User: The target is a cyclophilin-like domain-containing protein from Pseudomonas.

Target sequence: MRATWLGLLASMLVLGSYSTMNEAASASSLTENTGMWMTVGEQRFAITLADNAAARALVALLPLTLDMSDLNRNEKYATLPRALPTQASKPGTIHSGDLMLYGPDTLVVFYTNFVSTYAYTRLGRVDDPARLAQALGRRGVQVMFSQN

Starting binder: DDEAEALKAEMDELQQQMKEVGEGLEVADDLEQLEGLQIRLSMFAKYFKEKMAGLTEEELEDNQEAILQLQQDFVNKVEEVEELMEEREEEEQQ

Predicted structure:
């Protein structure tokens, strides 16, 4: 029995093209560290990573340079080059500096405090987020992630 | 056995994403919130396409009803968001 529903999935592709792709060099060997840097222009932010499989898998992709888009004037997002393991839950309250994974492959950096009904896998948190909103701005922004 | 549990979890994730968009539609009241829902819908579409492409014919057949329901729900929500956005754009141009 063949389902014709691959044709229906093709129609979903017509509804939108939202993919942006960044080539990230895969490092053959990464030093194990609990820290990560996020660099925006000339500003650098230290990130404390969560102790979970998703965060470890994220570190394995570093360094990354991502062209991040804005959503709702409270978060920046970009598609990762590879899906990560997920353990999604609803955080309830989001805090500026939270680093999350939406679905299997969308990296999210939050830069405001607000209540969210969406589920995320926690990746980490920017240690000192006070200047984060100013650094990220309200539009698309290029962000570099690197290991300590 | 573990593969069947993983597929179940992935189907549950897809259903949860559609439920979340539905909840967002109930409270959305401006263009920015509606644009945010469009972005969520695009994330769903990408993930759904990737997951379906990885299924065997047997897995597709075994889950056909749930998959078709998700696709219909997605189409319906895209249309609803677009209709509300057109309505809001007209109101803001007055």
């Amino acid at each position: 029995m063949r389902a014709t529903w691959l044709g229906l999935l093709a129609s979903m592709l017509v509804l939108g093209s939202y993919s942006t792709m960044n080539e990230a060099a895969s490092a053959s060997s990464l030093t194990e560290n609990t820290g990560m840097w996020m660099t925006v222009g000339e500003q650098r932010f230290a990130i404390t990573l969560a102790d979970n499989a998703a965060a470890r898998a994220l570190v394995a992709l570093l360094p990354l340079t991502l062209d991040m888009s804005d959503l709702n004037r409270n978060e920046k997002y970009a598609t990762l080059p590879r899906a990560l393991p997920t353990q999604a839950s609803k955080p309830g309250t989001i805090h500026s500096g939270d680093l999350m994974l939406y679905g299997p492959d969308t990296l999210v950096v939050f830069y405001t405090n607000f209540v969210s009904t969406y589920a995320y896998t926690r990746l980490g948190r920017v240690d000192d987020p006070a200047r984060l909103a100013q650094a990220l701005g309200r539009r698309g922004v290029q962000v570099m992630f690197s290991q300590n | 056995d573990d593969e069947a549990e993983a597929l179940k979890a992935e189907m549950d994730e897809l259903q949860q994403q559609m439920k979340e968009v539905g909840e967002g539609l109930e409270v959305a009241d401006d263009l920015e919130q509606l644009e945010g829902l469009q972005i969520r819908l695009s994330m769903f579409a990408k993930y759904f396409k990737e997951k379906m492409a990885g299924l065997t014919e047997e897995e597709l057949e075994d889950n056909q009803e749930a998959i078709l329901q998700l696709q219909q729900d997605f189409v319906n929500k895209v249309e609803e968001v677009e209709e509300l956005m057109e309505e809001r754009e007209e109101e803001e141009q007055q």

Reply: All structures here are computed, and every statement about binding is a prediction from a modelled interface, not a measurement.

User: The binder's Q17, in helix 1, only grazes target Y102 and G103. What does Q17->I do?

Reply: It is expected to hurt, and no reliable pose emerges. Such light contacts leave the cause unclear, though this site may prefer a polar side chain.

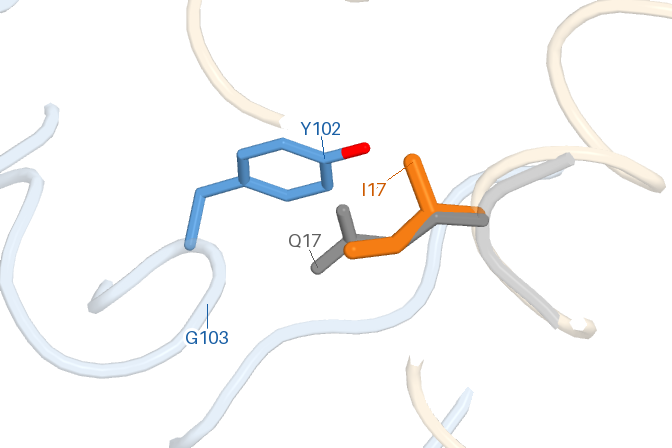
Q17->I is overlaid on the parent pose near Y102 and G103, with the old side chain gray, the new one orange and target residues blue. Only one of the repeated predictions is pictured each time, with dashes for its possible hydrogen bonds; the text goes by what most predictions agree on, which may be fewer bonds.

User: G24, also in helix 1, has no lasting target contact. What about G24->V?

Reply: Predicted binding is improved. The binder shifts and valine packs against target Y118, probably supplying nonpolar surface that glycine lacks. This variant becomes the parent sequence.

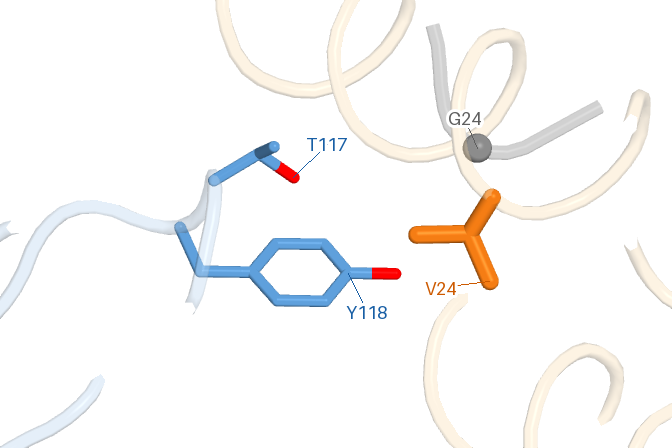
G24->V is shown with target T117 and Y118.

User: In helix 2, K46 forms a salt bridge with target D105. How does K46->P fare?

Reply: The modelled interface deteriorates sharply, leaving no dependable pose. Proline removes the positive charge and tends to break helices; either could be responsible.

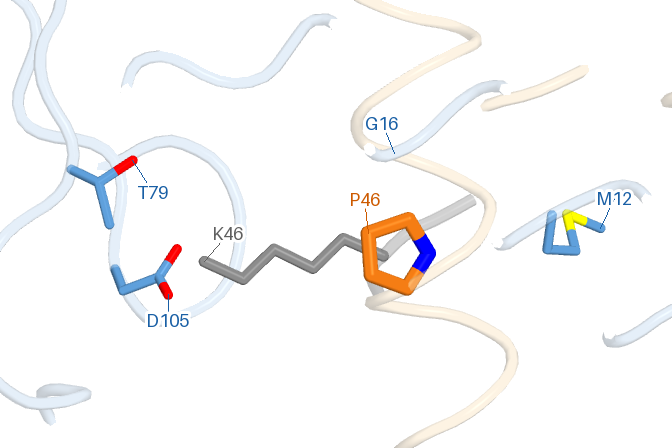
K46->P is overlaid on the parent pose near target T79 and D105.

User: R40, in helix 2, makes a salt bridge to target E75, packs against Y102 and Y118, and hydrogen-bonds to Y120. And R40->W?

Reply: Predicted binding is greatly reduced, and the binder's placement becomes uncertain. Tryptophan offers packing surface, but probably cannot replace arginine's charge and hydrogen bonding.

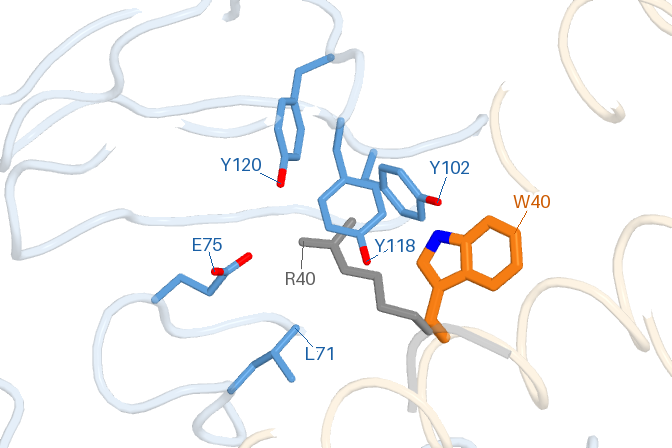
R40->W is overlaid on the parent pose among target E75, Y102, Y118 and Y120.

User: Q71, in helix 3, brushes target W5. What follows from Q71->N?

Reply: Predicted binding is essentially unchanged. The pose moves and asparagine skims target L8 and M12, so neither amide seems to contribute much. The parent sequence keeps Q71.

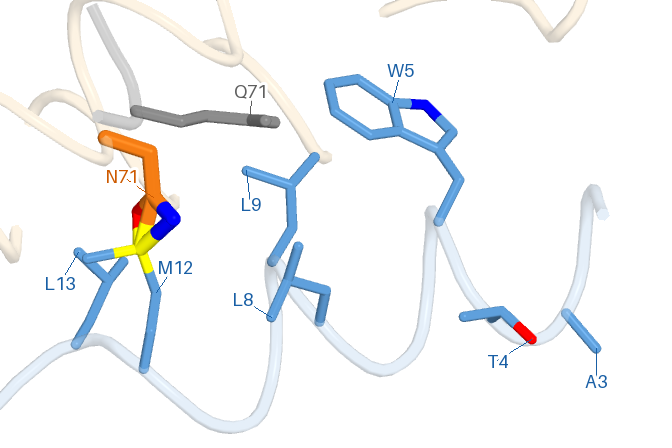
Q71->N is shown with target W5, L8 and M12.

User: M43, in helix 2, rests against target Y77 and Y102. What happens with M43->Q?

Reply: It is expected to hurt badly, and no convincing pose remains. A polar amide is likely a poor match for these aromatic rings.

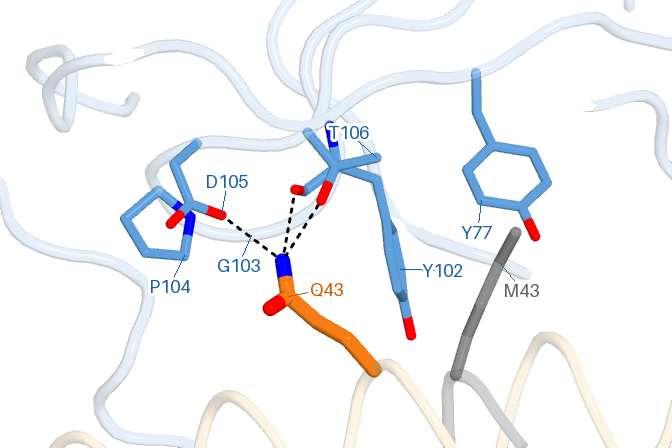
M43->Q is shown with target Y77, Y102 and T106.

User: L37, in the same helix, makes marginal contact with target Y118. What about L37->F?

Reply: The modelled interface deteriorates severely, with no settled pose. The bulkier ring might crowd its surroundings, but that faint contact does not explain the result.

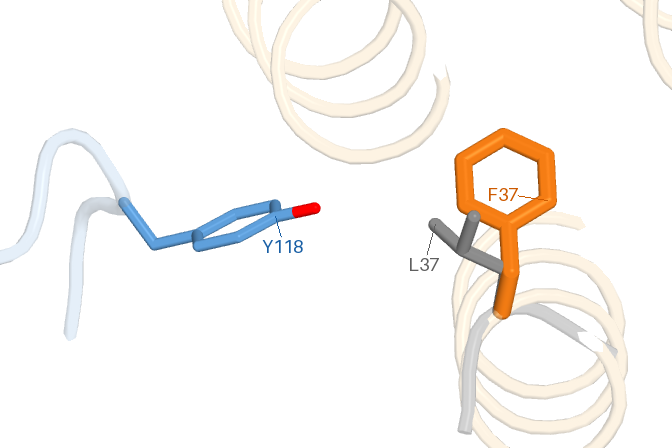
L37->F is shown beside target Y118.

User: E32, in helix 2, packs against target R73 and forms a salt bridge with it. What does E32->I do?

Reply: Predicted binding is greatly improved, despite the lost salt bridge. In a shifted pose, isoleucine packs against target N72 and R73. Nonpolar contact with this loop may be worth more than a charge pair that water competes for. I32 joins the parent sequence.

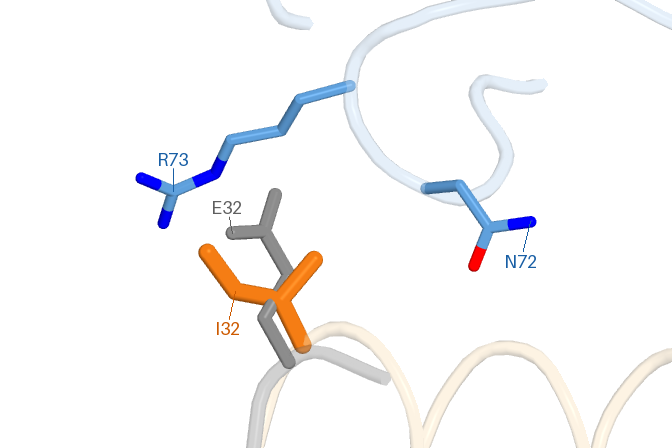
E32->I is shown at target N72 and R73, with the old binder laid onto the new pose.

User: Y47, further along helix 2, lies against target P104. How does Y47->W fare?

Reply: It is expected to help a great deal. Tryptophan contacts target Y102, G103 and P104 and hydrogen-bonds to D105, while the binder shifts and its E20 gains packing with target K90. The larger ring probably covers this loop more fully. W47 is carried forward.

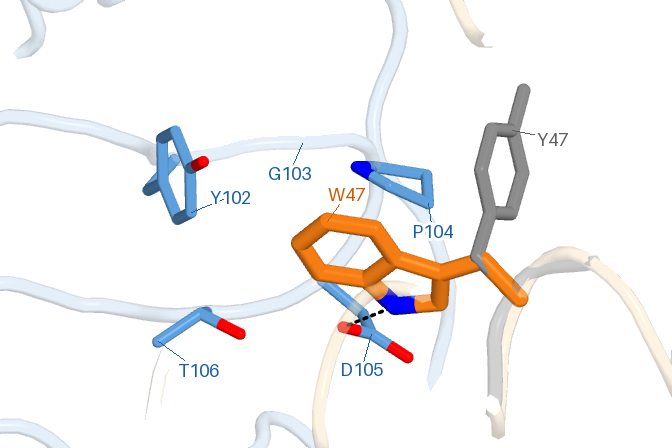
Y47->W is shown along target Y102 to T106, with the old binder laid onto the new pose.

User: M43 now touches target Y77, Y102 and T106. What about M43->L?

Reply: Predicted binding stays about level. Leucine keeps only target Y102, which binder Q17 also packs against, and binder W47 loses its Y102 contact and D105 hydrogen bond. Given the glutamine result, nonpolar character seems to matter more than exact shape. The parent sequence keeps M43.

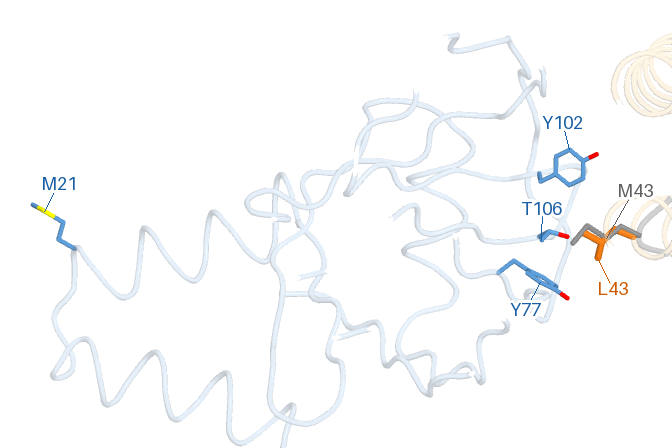
M43->L is shown with target Y77, Y102 and T106.

User: K46 pairs with target D105, while I67 and L68 in helix 3 have no stable target contacts. What does K46->E/I67->Q/L68->H do?

Reply: Predicted binding is strongly reduced, and no trustworthy pose is found. Glutamate could repel target D105, but losing two nonpolar residues could also loosen the binder's fold. No single substitution can be blamed.

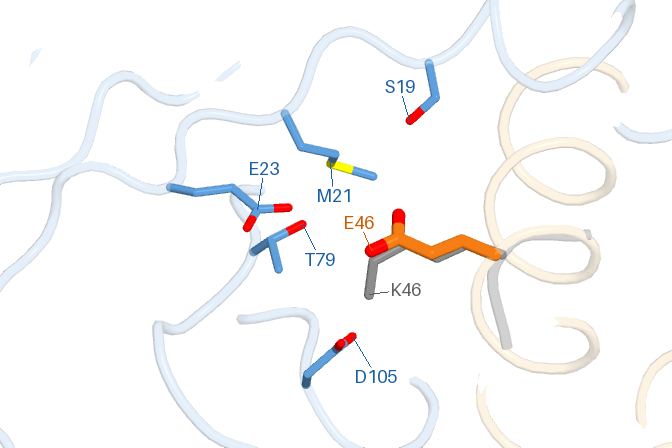
K46->E is overlaid on the parent pose near target T79 and D105.

User: Q38, in helix 2, and L68 make no steady target contact, while M43 meets target Y77, Y102 and T106. And Q38->F/M43->K/L68->M?

Reply: The combination is expected to hurt considerably, and the pose is unresolved. A charge at 43 plausibly suits the tyrosines no better than glutamine does, though the other substitutions may contribute.

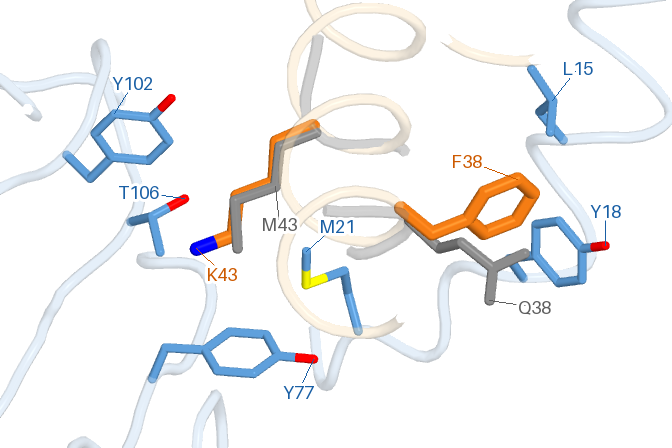
M43->K and Q38->F are overlaid on the parent pose near target Y18, Y77 and Y102.

User: L60, in helix 3, has no persistent target contact in this parent. What about L60->F?

Reply: The modelled interface is neither better nor worse, and phenylalanine also stays unengaged. As the pose shifts, binder E13 hydrogen-bonds to target T86 and binder Q17 packs against target Y102, while binder W47 loses target Y102 and D105. These changes may offset each other. L60 stays.

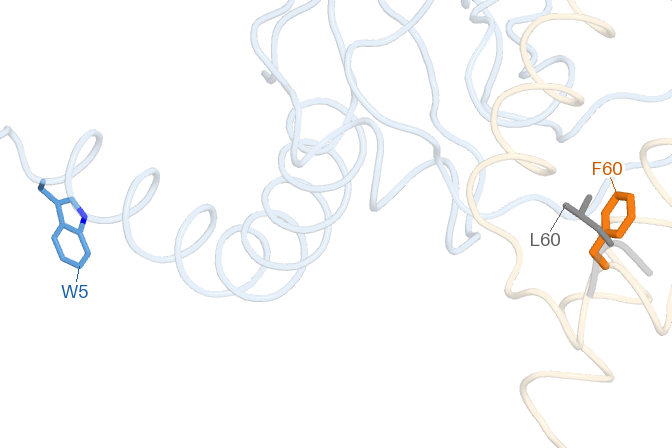
L60->F is shown with target W5.

User: V21, in helix 1, lightly touches target Y118. What does V21->I do?

Reply: Predicted binding is effectively unchanged. Isoleucine only grazes target Y102 and Y118, apparently adding little, and binder E23 loses a salt bridge to target K90. The parent sequence keeps V21.

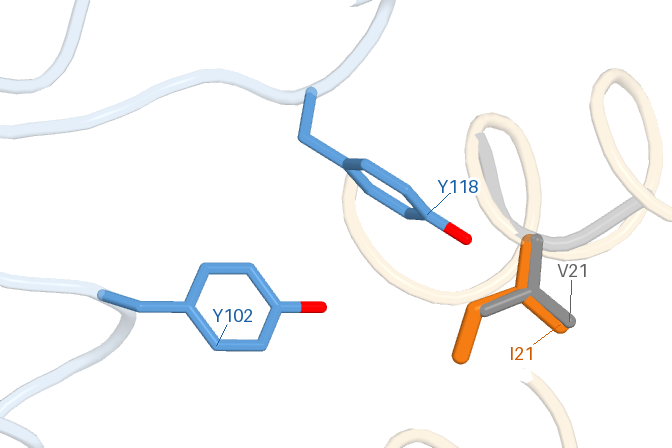
V21->I is shown with target Y102 and Y118.

User: E20, in helix 1, packs against target K90 and Y118, M43 against target Y77, Y102 and T106, and E59, in helix 3, against nothing consistently. How does E20->D/M43->L/E59->Q fare?

Reply: The modelled interface improves, and all three enter the parent sequence. D20 forms a salt bridge with target K90 and retains Y118, L43 touches only target Y102, and Q59 stays unengaged. In the shifted pose, binder E13, Q17 and E23 gain target T86, Y102 and T117 respectively, while binder W47 loses target Y102 and D105. Since M43->L alone is neutral, the new salt bridge is a plausible cause, but E20->D is never tested alone.

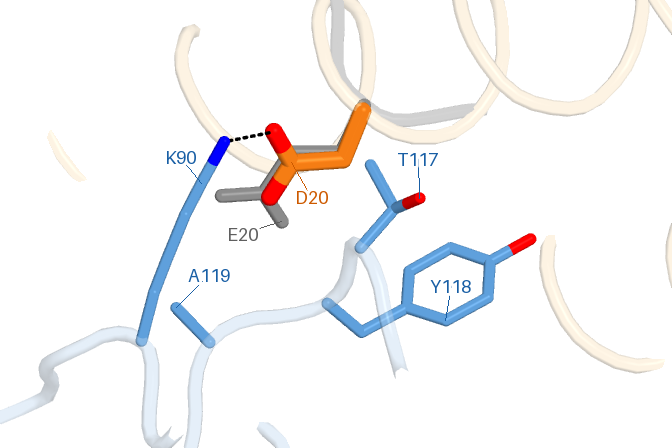
E20->D is shown with target K90, T117 and Y118.

User: R40 still engages target E75, Y102, Y118 and Y120. What happens with R40->F?

Reply: Predicted binding falls steeply, with no credible pose. As with tryptophan, an uncharged ring apparently cannot reproduce arginine's polar network.

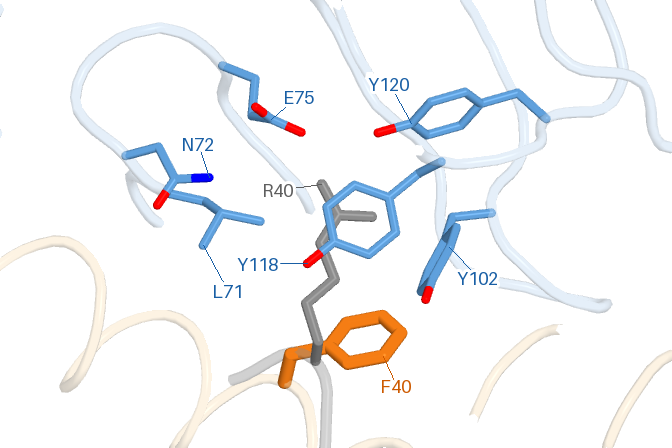
R40->F is overlaid on the parent pose among target E75, Y102, Y118 and Y120.

User: M85, in helix 3, has no regular contact with the target. What about M85->I?

Reply: It is expected to hurt, so M85 stays. Isoleucine makes no steady contact either, but the pose shifts. Binder E13 loses its hydrogen bond to target T86, while binder Q17 gains one to target Y102, and binder D20 and L43 pick up target T117 and Y77. These contacts do not clearly explain the decline.

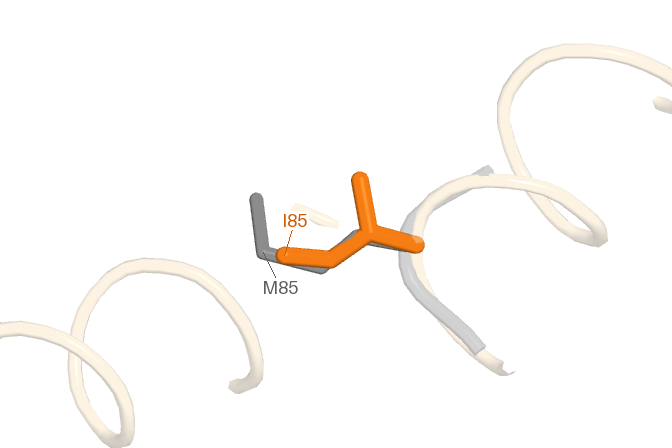
M85->I is shown with the old binder laid onto the new pose and no target residue close enough to draw.

User: Which design is best overall, and what does this target want?

Reply: The best carries E20->D/G24->V/E32->I/M43->L/Y47->W/E59->Q, with a confidently modelled interface and predicted binding far above the start.

Final binder: DDEAEALKAEMDELQQQMKDVGEVLEVADDLIQLEGLQIRLSLFAKWFKEKMAGLTEEQLEDNQEAILQLQQDFVNKVEEVEELMEEREEEEQQ

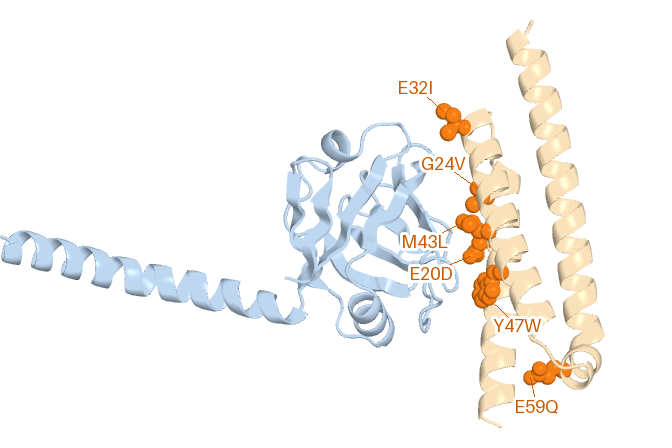
The final complex shows the target in pale blue, the binder in pale orange and the substituted side chains as orange spheres.

The predictions favor an interface centered on binder helix 2. Keep R40 for target E75 and the surrounding tyrosines, and K46 for target D105. Use nonpolar side chains at 32 for target N72 and R73, at 39 for L71 and Y77, and methionine or leucine at 43 for Y102. Tryptophan at 47 suits the target's G103 and P104 loop.

In helix 1, they favor valine at 24 against target T117 and Y118, glutamine over isoleucine at 17 and, less certainly, aspartate at 20 for target K90. Helix 3 makes no steady target contact in the final model, yet isoleucine at 85 is disfavored. Above all, the predictions argue against aromatic rings at 40, phenylalanine at 37, polar or charged residues at 43, and proline or, probably, an acid at 46.